Side-chain preferences of a minibinder against a DUF7668 protein

The target is a DUF7668 domain-containing protein from Bacteroidales, possibly one domain of it. Its site combines hydrophobic and aromatic strand residues with acidic loops.

Target sequence: MASIEEYKKRIQEFIYCLVRKDYQAVNNLMLANSVPIQDIRRVIEEYGCTIIPLPVKAFDLALSYQISDKQVDIYIPLWSEEEGQSDLTLSLSCFKNENKIKINDLEVL

Starting minibinder, 79 residues: MKGKKGREERIREKREERKKERKERVKKLLERLKTASEEVRELFYQDYREALEKNPNLEESYVHLILRFALGKRGKANQ

Predicted structure:
Amino acid sequence: MASIEEYKKRIQEFIYCLVRKDYQAVNNLMLANSVPIQDIRRVIEEYGCTIIPLPVKAFDLALSYQISDKQVDIYIPLWSEEEGQSDLTLSLSCFKNENKIKINDLEVL
Amino acid sequence: MKGKKGREERIREKREERKKERKERVKKLLERLKTASEEVRELFYQDYREALEKNPNLEESYVHLILRFALGKRGKANQ
């Protein structure tokens, strides 16, 4: 699996902003070709949980794939007060020369 | 059910229902893996062993994801 150390901080920040419902900040961290923020909100609302910031161990549970020398795709579960680790999985891409992230999907596996 | 306790119970119940559905999906994907190329099977087992080393209590949702990637998205990325 690909290394994600370089990307952990930006993923944590994205999730933290999402937990706080600071959707302007969430959108500012996203690349324009991401799924729309309103879809992310809708999926979480329909799931019905209270998401929490990622615990330290969350990245040990992530799957990562080196797509090219410039791109890593990452799959990481969200966490909630009600469940701890959820089956609601965030799919995203990180790029070597880009501080924003591309959100590909948020889905129940 | 209403309130915080009711909401948590509904979330747990829905997750258990999805868990049953996921078991069926994983079973079908494992059958597809048997007929997949050697390359696809090797990719699955490599990823599965790495995930299991990190988390000995690996949840089936992760197995499901690794199967989907090996059988579909990773194969498409090589095109």
């Amino acid at each position: 699996m690909a290394s994600i150390e370089e990307y952990k901080k930006r993923i944590q920040e994205f999730i933290y902003c999402l937990v706080r419902k600071d959707y302007q900040a969430v959108n500012n961290l996203m690349l324009a070709n991401s799924v729309p923020i309103q879809d992310i909100r809708r999926v979480i609302e329909e799931y019905g949980c209270t998401i929490i910031p990622l615990p330290v161990k969350a990245f040990d549970l992530a799957l990562s794939y080196q797509i090219s020398d410039k791109q890593v795709d990452i799959y990481i579960p969200l966490w909630s007060e009600e469940e701890g680790q959820s089956d609601l999985t965030l799919s995203l891409s990180c790029f070597k020369n880009e501080n924003k992230i591309k959100i590909n999907d948020l889905e129940v596996l | 059910m209403k309130g915080k306790k009711g909401r948590e119970e509904r979330i747990r119940e829905k997750r258990e229902e999805r868990k049953k559905e996921r078991k069926e999906r994983v079973k079908k994907l494992l059958e597809r893996l048997k007929t997949a190329s050697e390359e696809v099977r090797e990719l699955f087992y490599q990823d599965y062993r790495e995930a299991l080393e990190k988390n000995p209590n690996l949840e089936e949702s992760y197995v499901h994801l690794i199967l989907r990637f090996a059988l579909g998205k990773r194969g498409k990325a090589n095109q």

The binder's first helix presents arginines to target E82, E83 and D87. Its second lies near target M1 and Y65, and its third covers target L63, Y65, Y75, P77 and L109. All structures and binding effects are computed estimates, untested by experiment. Each round edits the best design so far, the incumbent.

In the first round, R15K with Y62L may render the binder less potent than the starting design. Binder R15 originally forms a salt bridge with target E83, while binder Y62 rests against target L61 and P77. The variant cannot be placed reliably, and the two effects cannot be separated.

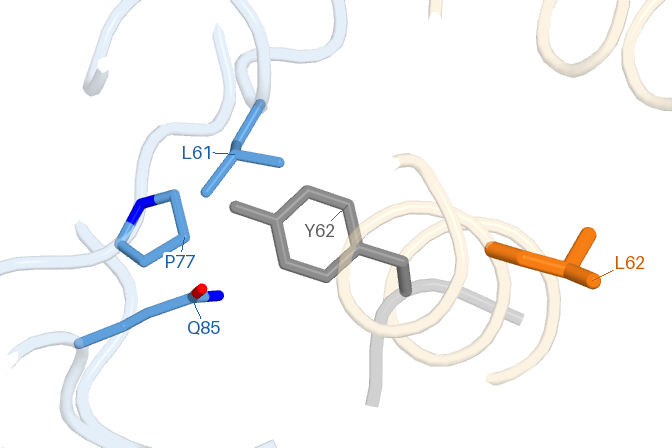
Y62L near target L61, P77 and Q85, with the old side chain gray, the new one orange and target residues blue. The close-ups each come from a single predicted structure, whose polar contacts are dashed; some don't hold up in repeat predictions, and the text doesn't count them.

With R15N alone, the binder is predicted to bind less readily. No dependable pose emerges, but a short, neutral asparagine cannot reproduce the salt bridge to target E83 and probably cannot reach the target's Q85 backbone.

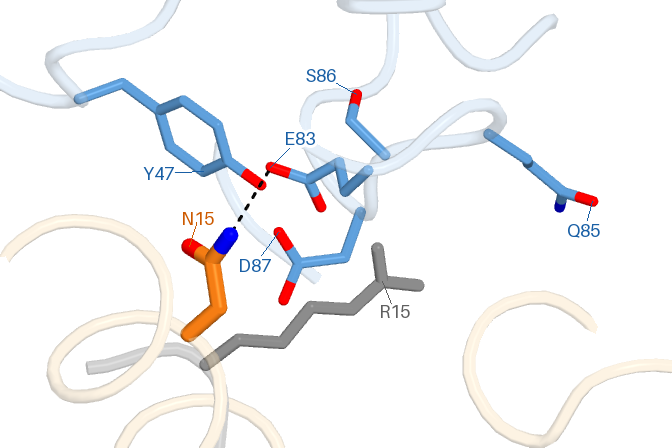
R15N near target E83, Q85 and S86.

For F69I, the computed verdict is far better, and the edit is carried forward. Both side chains contact target Y65 and Y75, so the smaller isoleucine may simply fit these rings more comfortably. Elsewhere, binder R7 gains a hydrogen bond to the target's G48 backbone, and binder R18 a salt bridge with target E83.

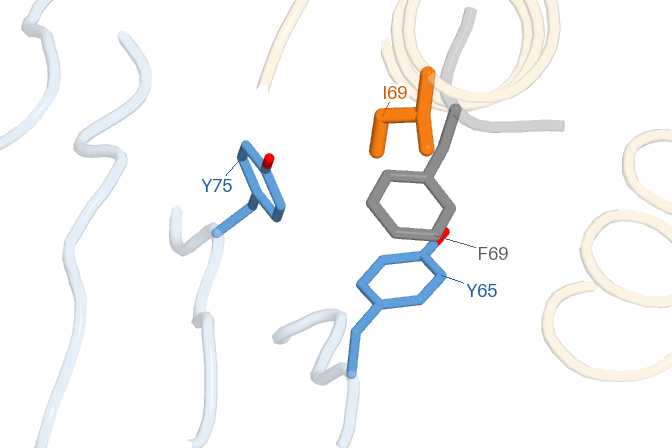
F69I beside target Y65 and Y75.

I11M with D47T may make the binder far less potent than the incumbent. Methionine keeps isoleucine's contact with target E82 but loses target C49, while threonine stays against target Y65. Hydrogen bonds from binder Y62 and H64 also disappear. Either edit could be responsible.

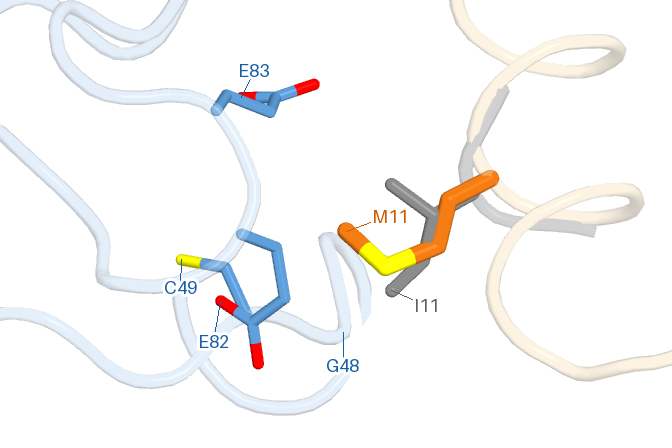
I11M near target C49 and E82.

Carrying Y62M, the binder is expected to bind more readily and becomes the incumbent. Methionine gives up tyrosine's hydrogen bonds to target Q85 and the L61 backbone, yet still lies against target L63 and P77. Hydrophobic fit appears to matter more here than those bonds.

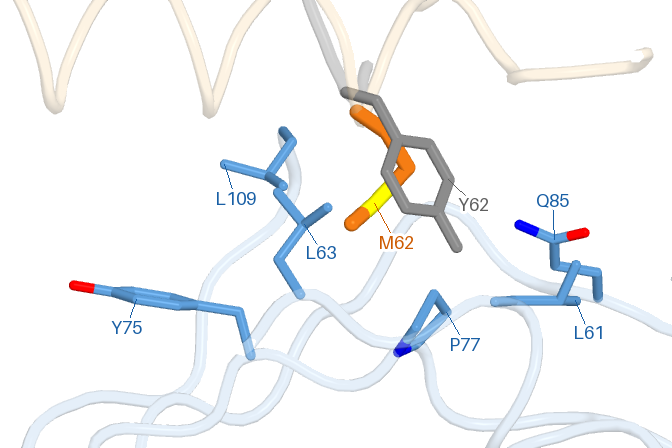
Y62M among target L61, L63, P77 and Q85.

For I11K with K54H, the prediction is worse. Lysine leaves target C49 and E82 and only grazes G48, while neighbouring binder R7 loses its salt bridge to target E82. Histidine trades target D60 and A62 for M1. Disruption at either position could explain the decline.

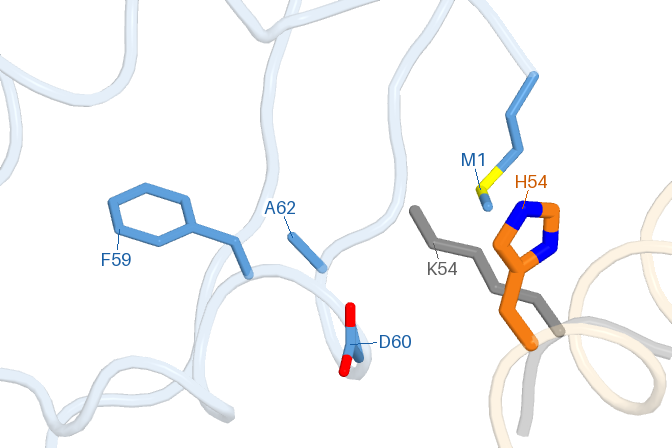
K54H near target M1, D60 and A62.

I66K may leave the binder less potent. Lysine retains the contact with target L63 and adds a hydrogen bond to target Y65, but binder E50, K54 and N55 lose contacts. The new bond probably does not repay the cost of placing a charge against a hydrophobic surface.

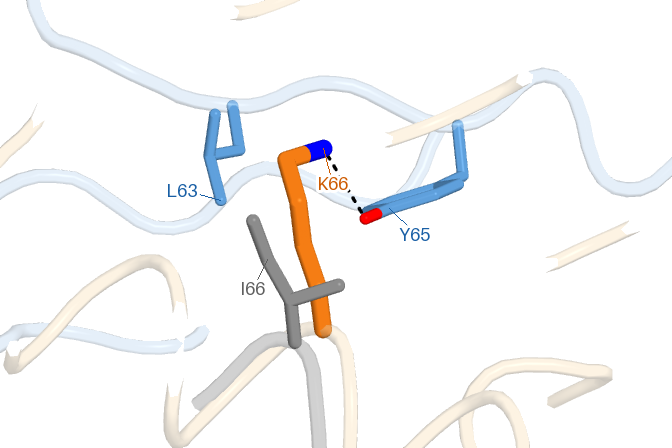
I66K beside target L63 and Y65.

With E50R and E59L, the binder is predicted to bind far less readily. Arginine loses glutamate's hydrogen bond to the target's M1 backbone and finds no stable partner, while leucine makes fuller contact with target Q85. Binder R7 and R18 also lose interactions, suggesting a disturbance that reaches the first helix.

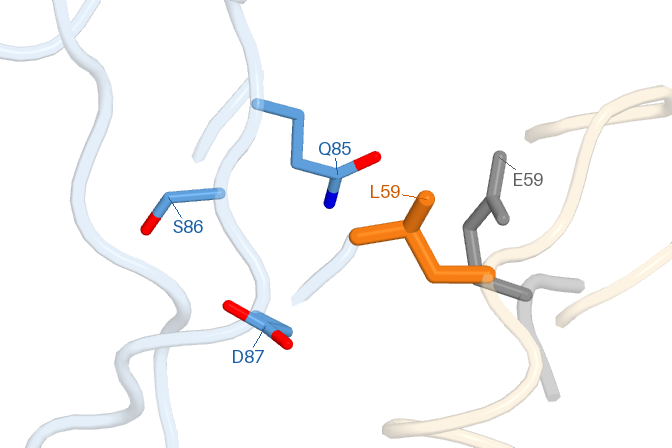
E59L near target Q85, S86 and D87.

R22L receives a computed verdict of worse. Arginine pairs with target D87 and lies along target L109, whereas leucine only brushes L109. Binder R15 picks up a salt bridge to target D87, apparently without making up the loss.

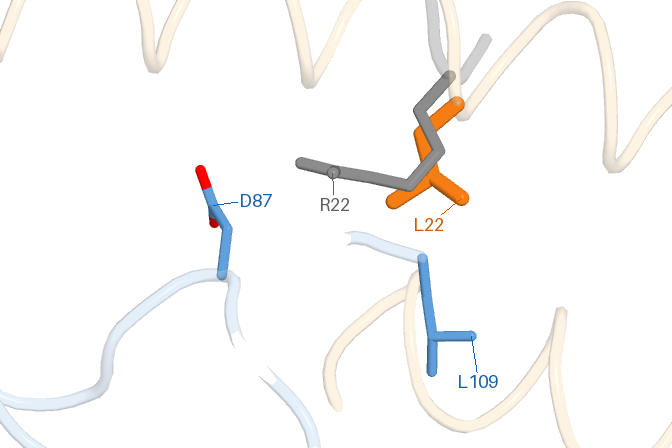
R22L beside target D87 and L109.

R18M with R22K may render the binder far less potent. In the incumbent, binder R18 bridges target E83 and D87, hydrogen-bonds to Y47 and contacts V108. The variant has no reliable pose, but methionine removes that charge, and lysine may substitute poorly for arginine beside target D87.

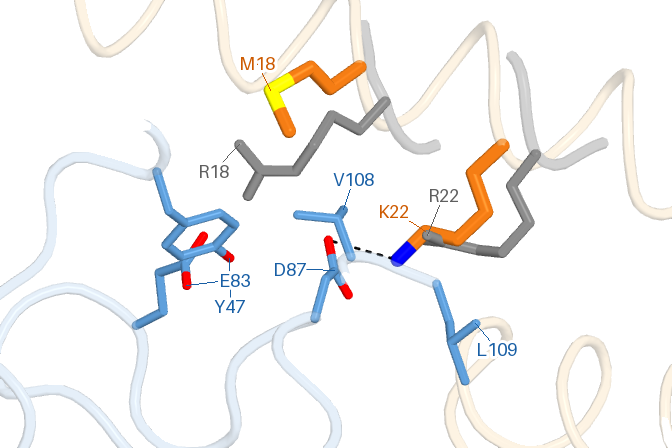
R18M and R22K near target Y47, E83, D87 and L109.

Given L65N and I66R, the binder is expected to bind far less readily. Both original residues touch target L63, and binder L65 also meets target Y75 and L109. The new arrangement is uncertain, although polar replacements would plausibly break up this hydrophobic cluster.

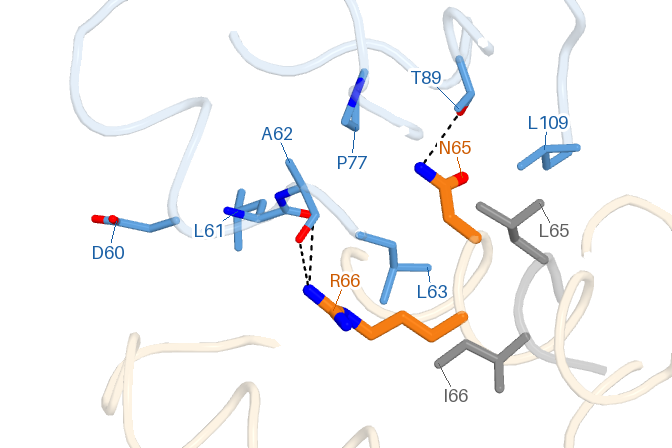
L65N and I66R near target L63, P77 and L109.

For E59D with H64L, the prediction is little difference, and the incumbent stands. Aspartate drops a marginal contact with target Q85. Leucine remains against target L109 without histidine's hydrogen bond to its backbone, a loss perhaps offset by binder R22 gaining such a bond.

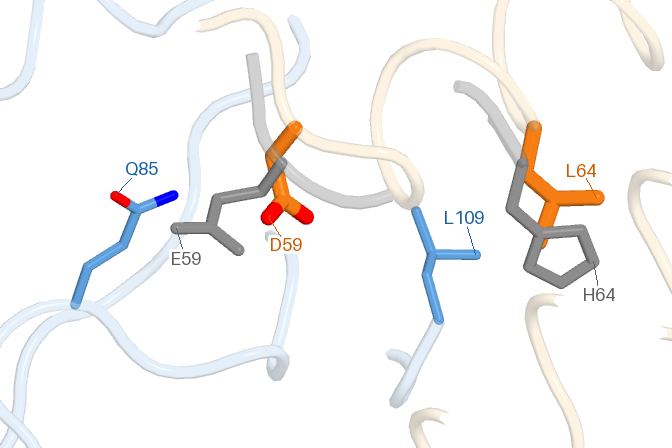
H64L and E59D near target Q85 and L109.

E60L with M62R may lower the binder's potency. Binder position 60 has no lasting target contact before or after. Arginine abandons methionine's partners, target L63 and P77, to hydrogen-bond with the target backbone at L61 and A62. This fits a preference for hydrophobic contact at binder position 62, though the edit is not isolated.

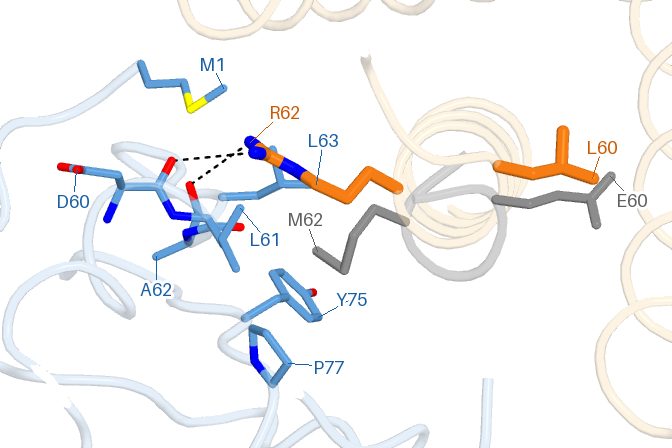
M62R and E60L with target L61, A62, L63 and P77.

With R15K alone, the binder is predicted to bind much as before, and the edit is not kept. Lysine only skims target E83 and Q85, where arginine makes defined bonds. Since asparagine fares worse, positive charge near the acidic loop may suffice. This also casts suspicion on Y62L in the first round, although the background differs.

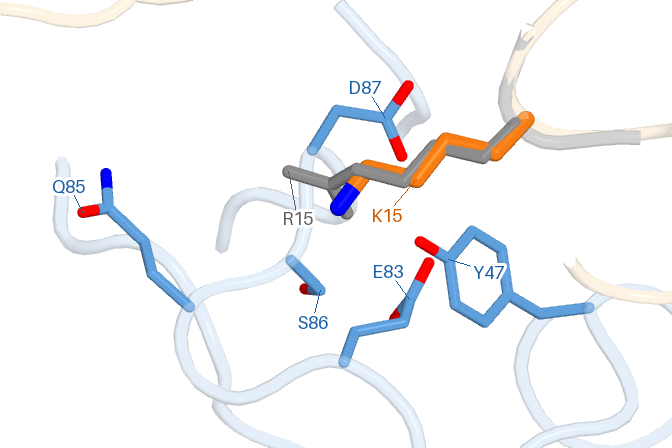
R15K near target E83, Q85 and D87.

For S61A, the computed verdict is far worse. Serine sits against target L109, whereas alanine meets target Y75 in a shifted pose. Binder R18 loses its salt bridge to target E83 and its packing against target Y47. The serine hydroxyl may help maintain the binder's orientation, though the contacts do not show how.

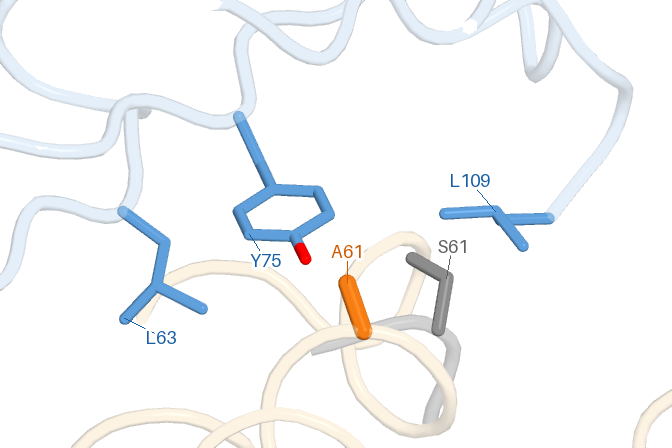
S61A near target L63, Y75 and L109, with the old binder laid onto the new pose.

A51I may leave the binder about as potent as the incumbent, which is retained. Alanine scarcely reaches target M1 and L63, while isoleucine engages both, as well as target L61. Binder R7 meanwhile loses packing against target E82. More contact does not necessarily improve a design.

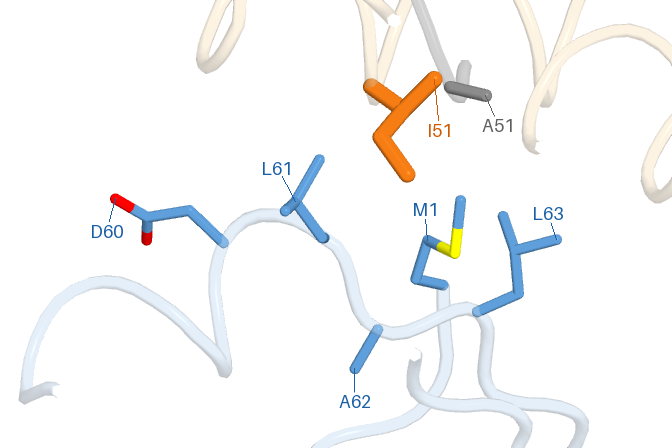
A51I among target M1, L61 and L63.

Carrying I11F and R22V, the binder is expected to bind far less readily. Phenylalanine adds target Y47 and E83 to isoleucine's contacts, but valine forfeits the salt bridge to target D87, and binder R25 and H64 lose hydrogen bonds to the target's L109 backbone. The result echoes R22L, although phenylalanine's bulk may contribute.

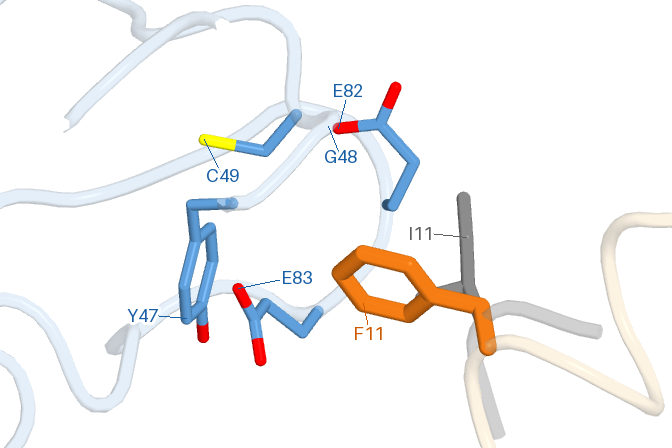
I11F among target Y47, C49, E82 and E83.

For H64E with L65I, the prediction is better, and both edits are kept. Glutamate largely withdraws from target L109, while isoleucine preserves leucine's contacts with target L63, Y75 and L109. Binder R22 regains a hydrogen bond to the target's L109 backbone as binder positions 25 and 64 lose theirs. The contacts do not clearly explain the gain, and neither edit can be credited alone.

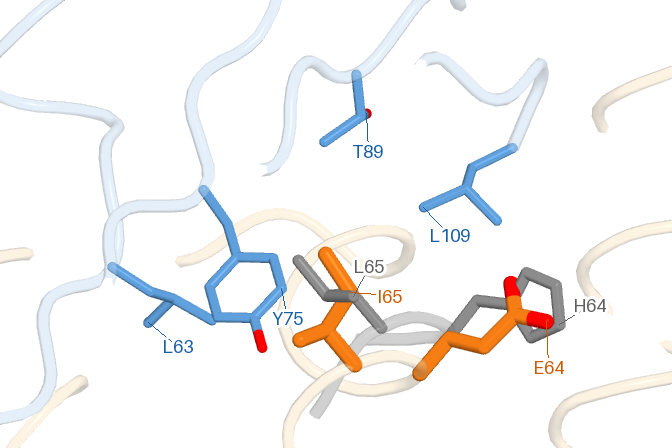
L65I and H64E near target L63, Y75 and L109.

The best design overall combines Y62M, H64E, L65I and F69I. It has a confidently modelled interface and is predicted to bind far better than the start.

Final sequence: MKGKKGREERIREKREERKKERKERVKKLLERLKTASEEVRELFYQDYREALEKNPNLEESMVEIILRIALGKRGKANQ

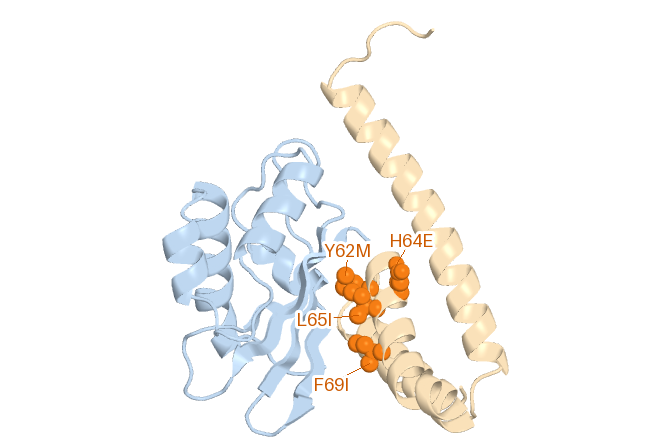
The final complex, with the target pale blue, the binder pale orange and side chains differing from the start as orange spheres.

Against the target's acidic loops, the predictions favor a positively charged first helix. Binder R7 pairs with target E82, binder R15 and R18 with target E83 and D87, and binder R22 with target D87. Position 15 tolerates lysine but not asparagine, and every variant replacing R18 or R22 fares worse. So does every variant replacing binder I11 beside target C49, although each carries a second edit.

Against target L63, Y65, Y75, P77 and L109, the predictions favor nonaromatic hydrophobic side chains, namely methionine at binder position 62 and isoleucine at 65, 66 and 69. Binder S61 is best retained, and binder R68 supplies a flanking salt bridge to target E107, while binder positions 51 and 64 appear more permissive. The changes to avoid are removing the first helix's positive charges and introducing charged or polar residues into the hydrophobic cluster, even when they offer new hydrogen bonds.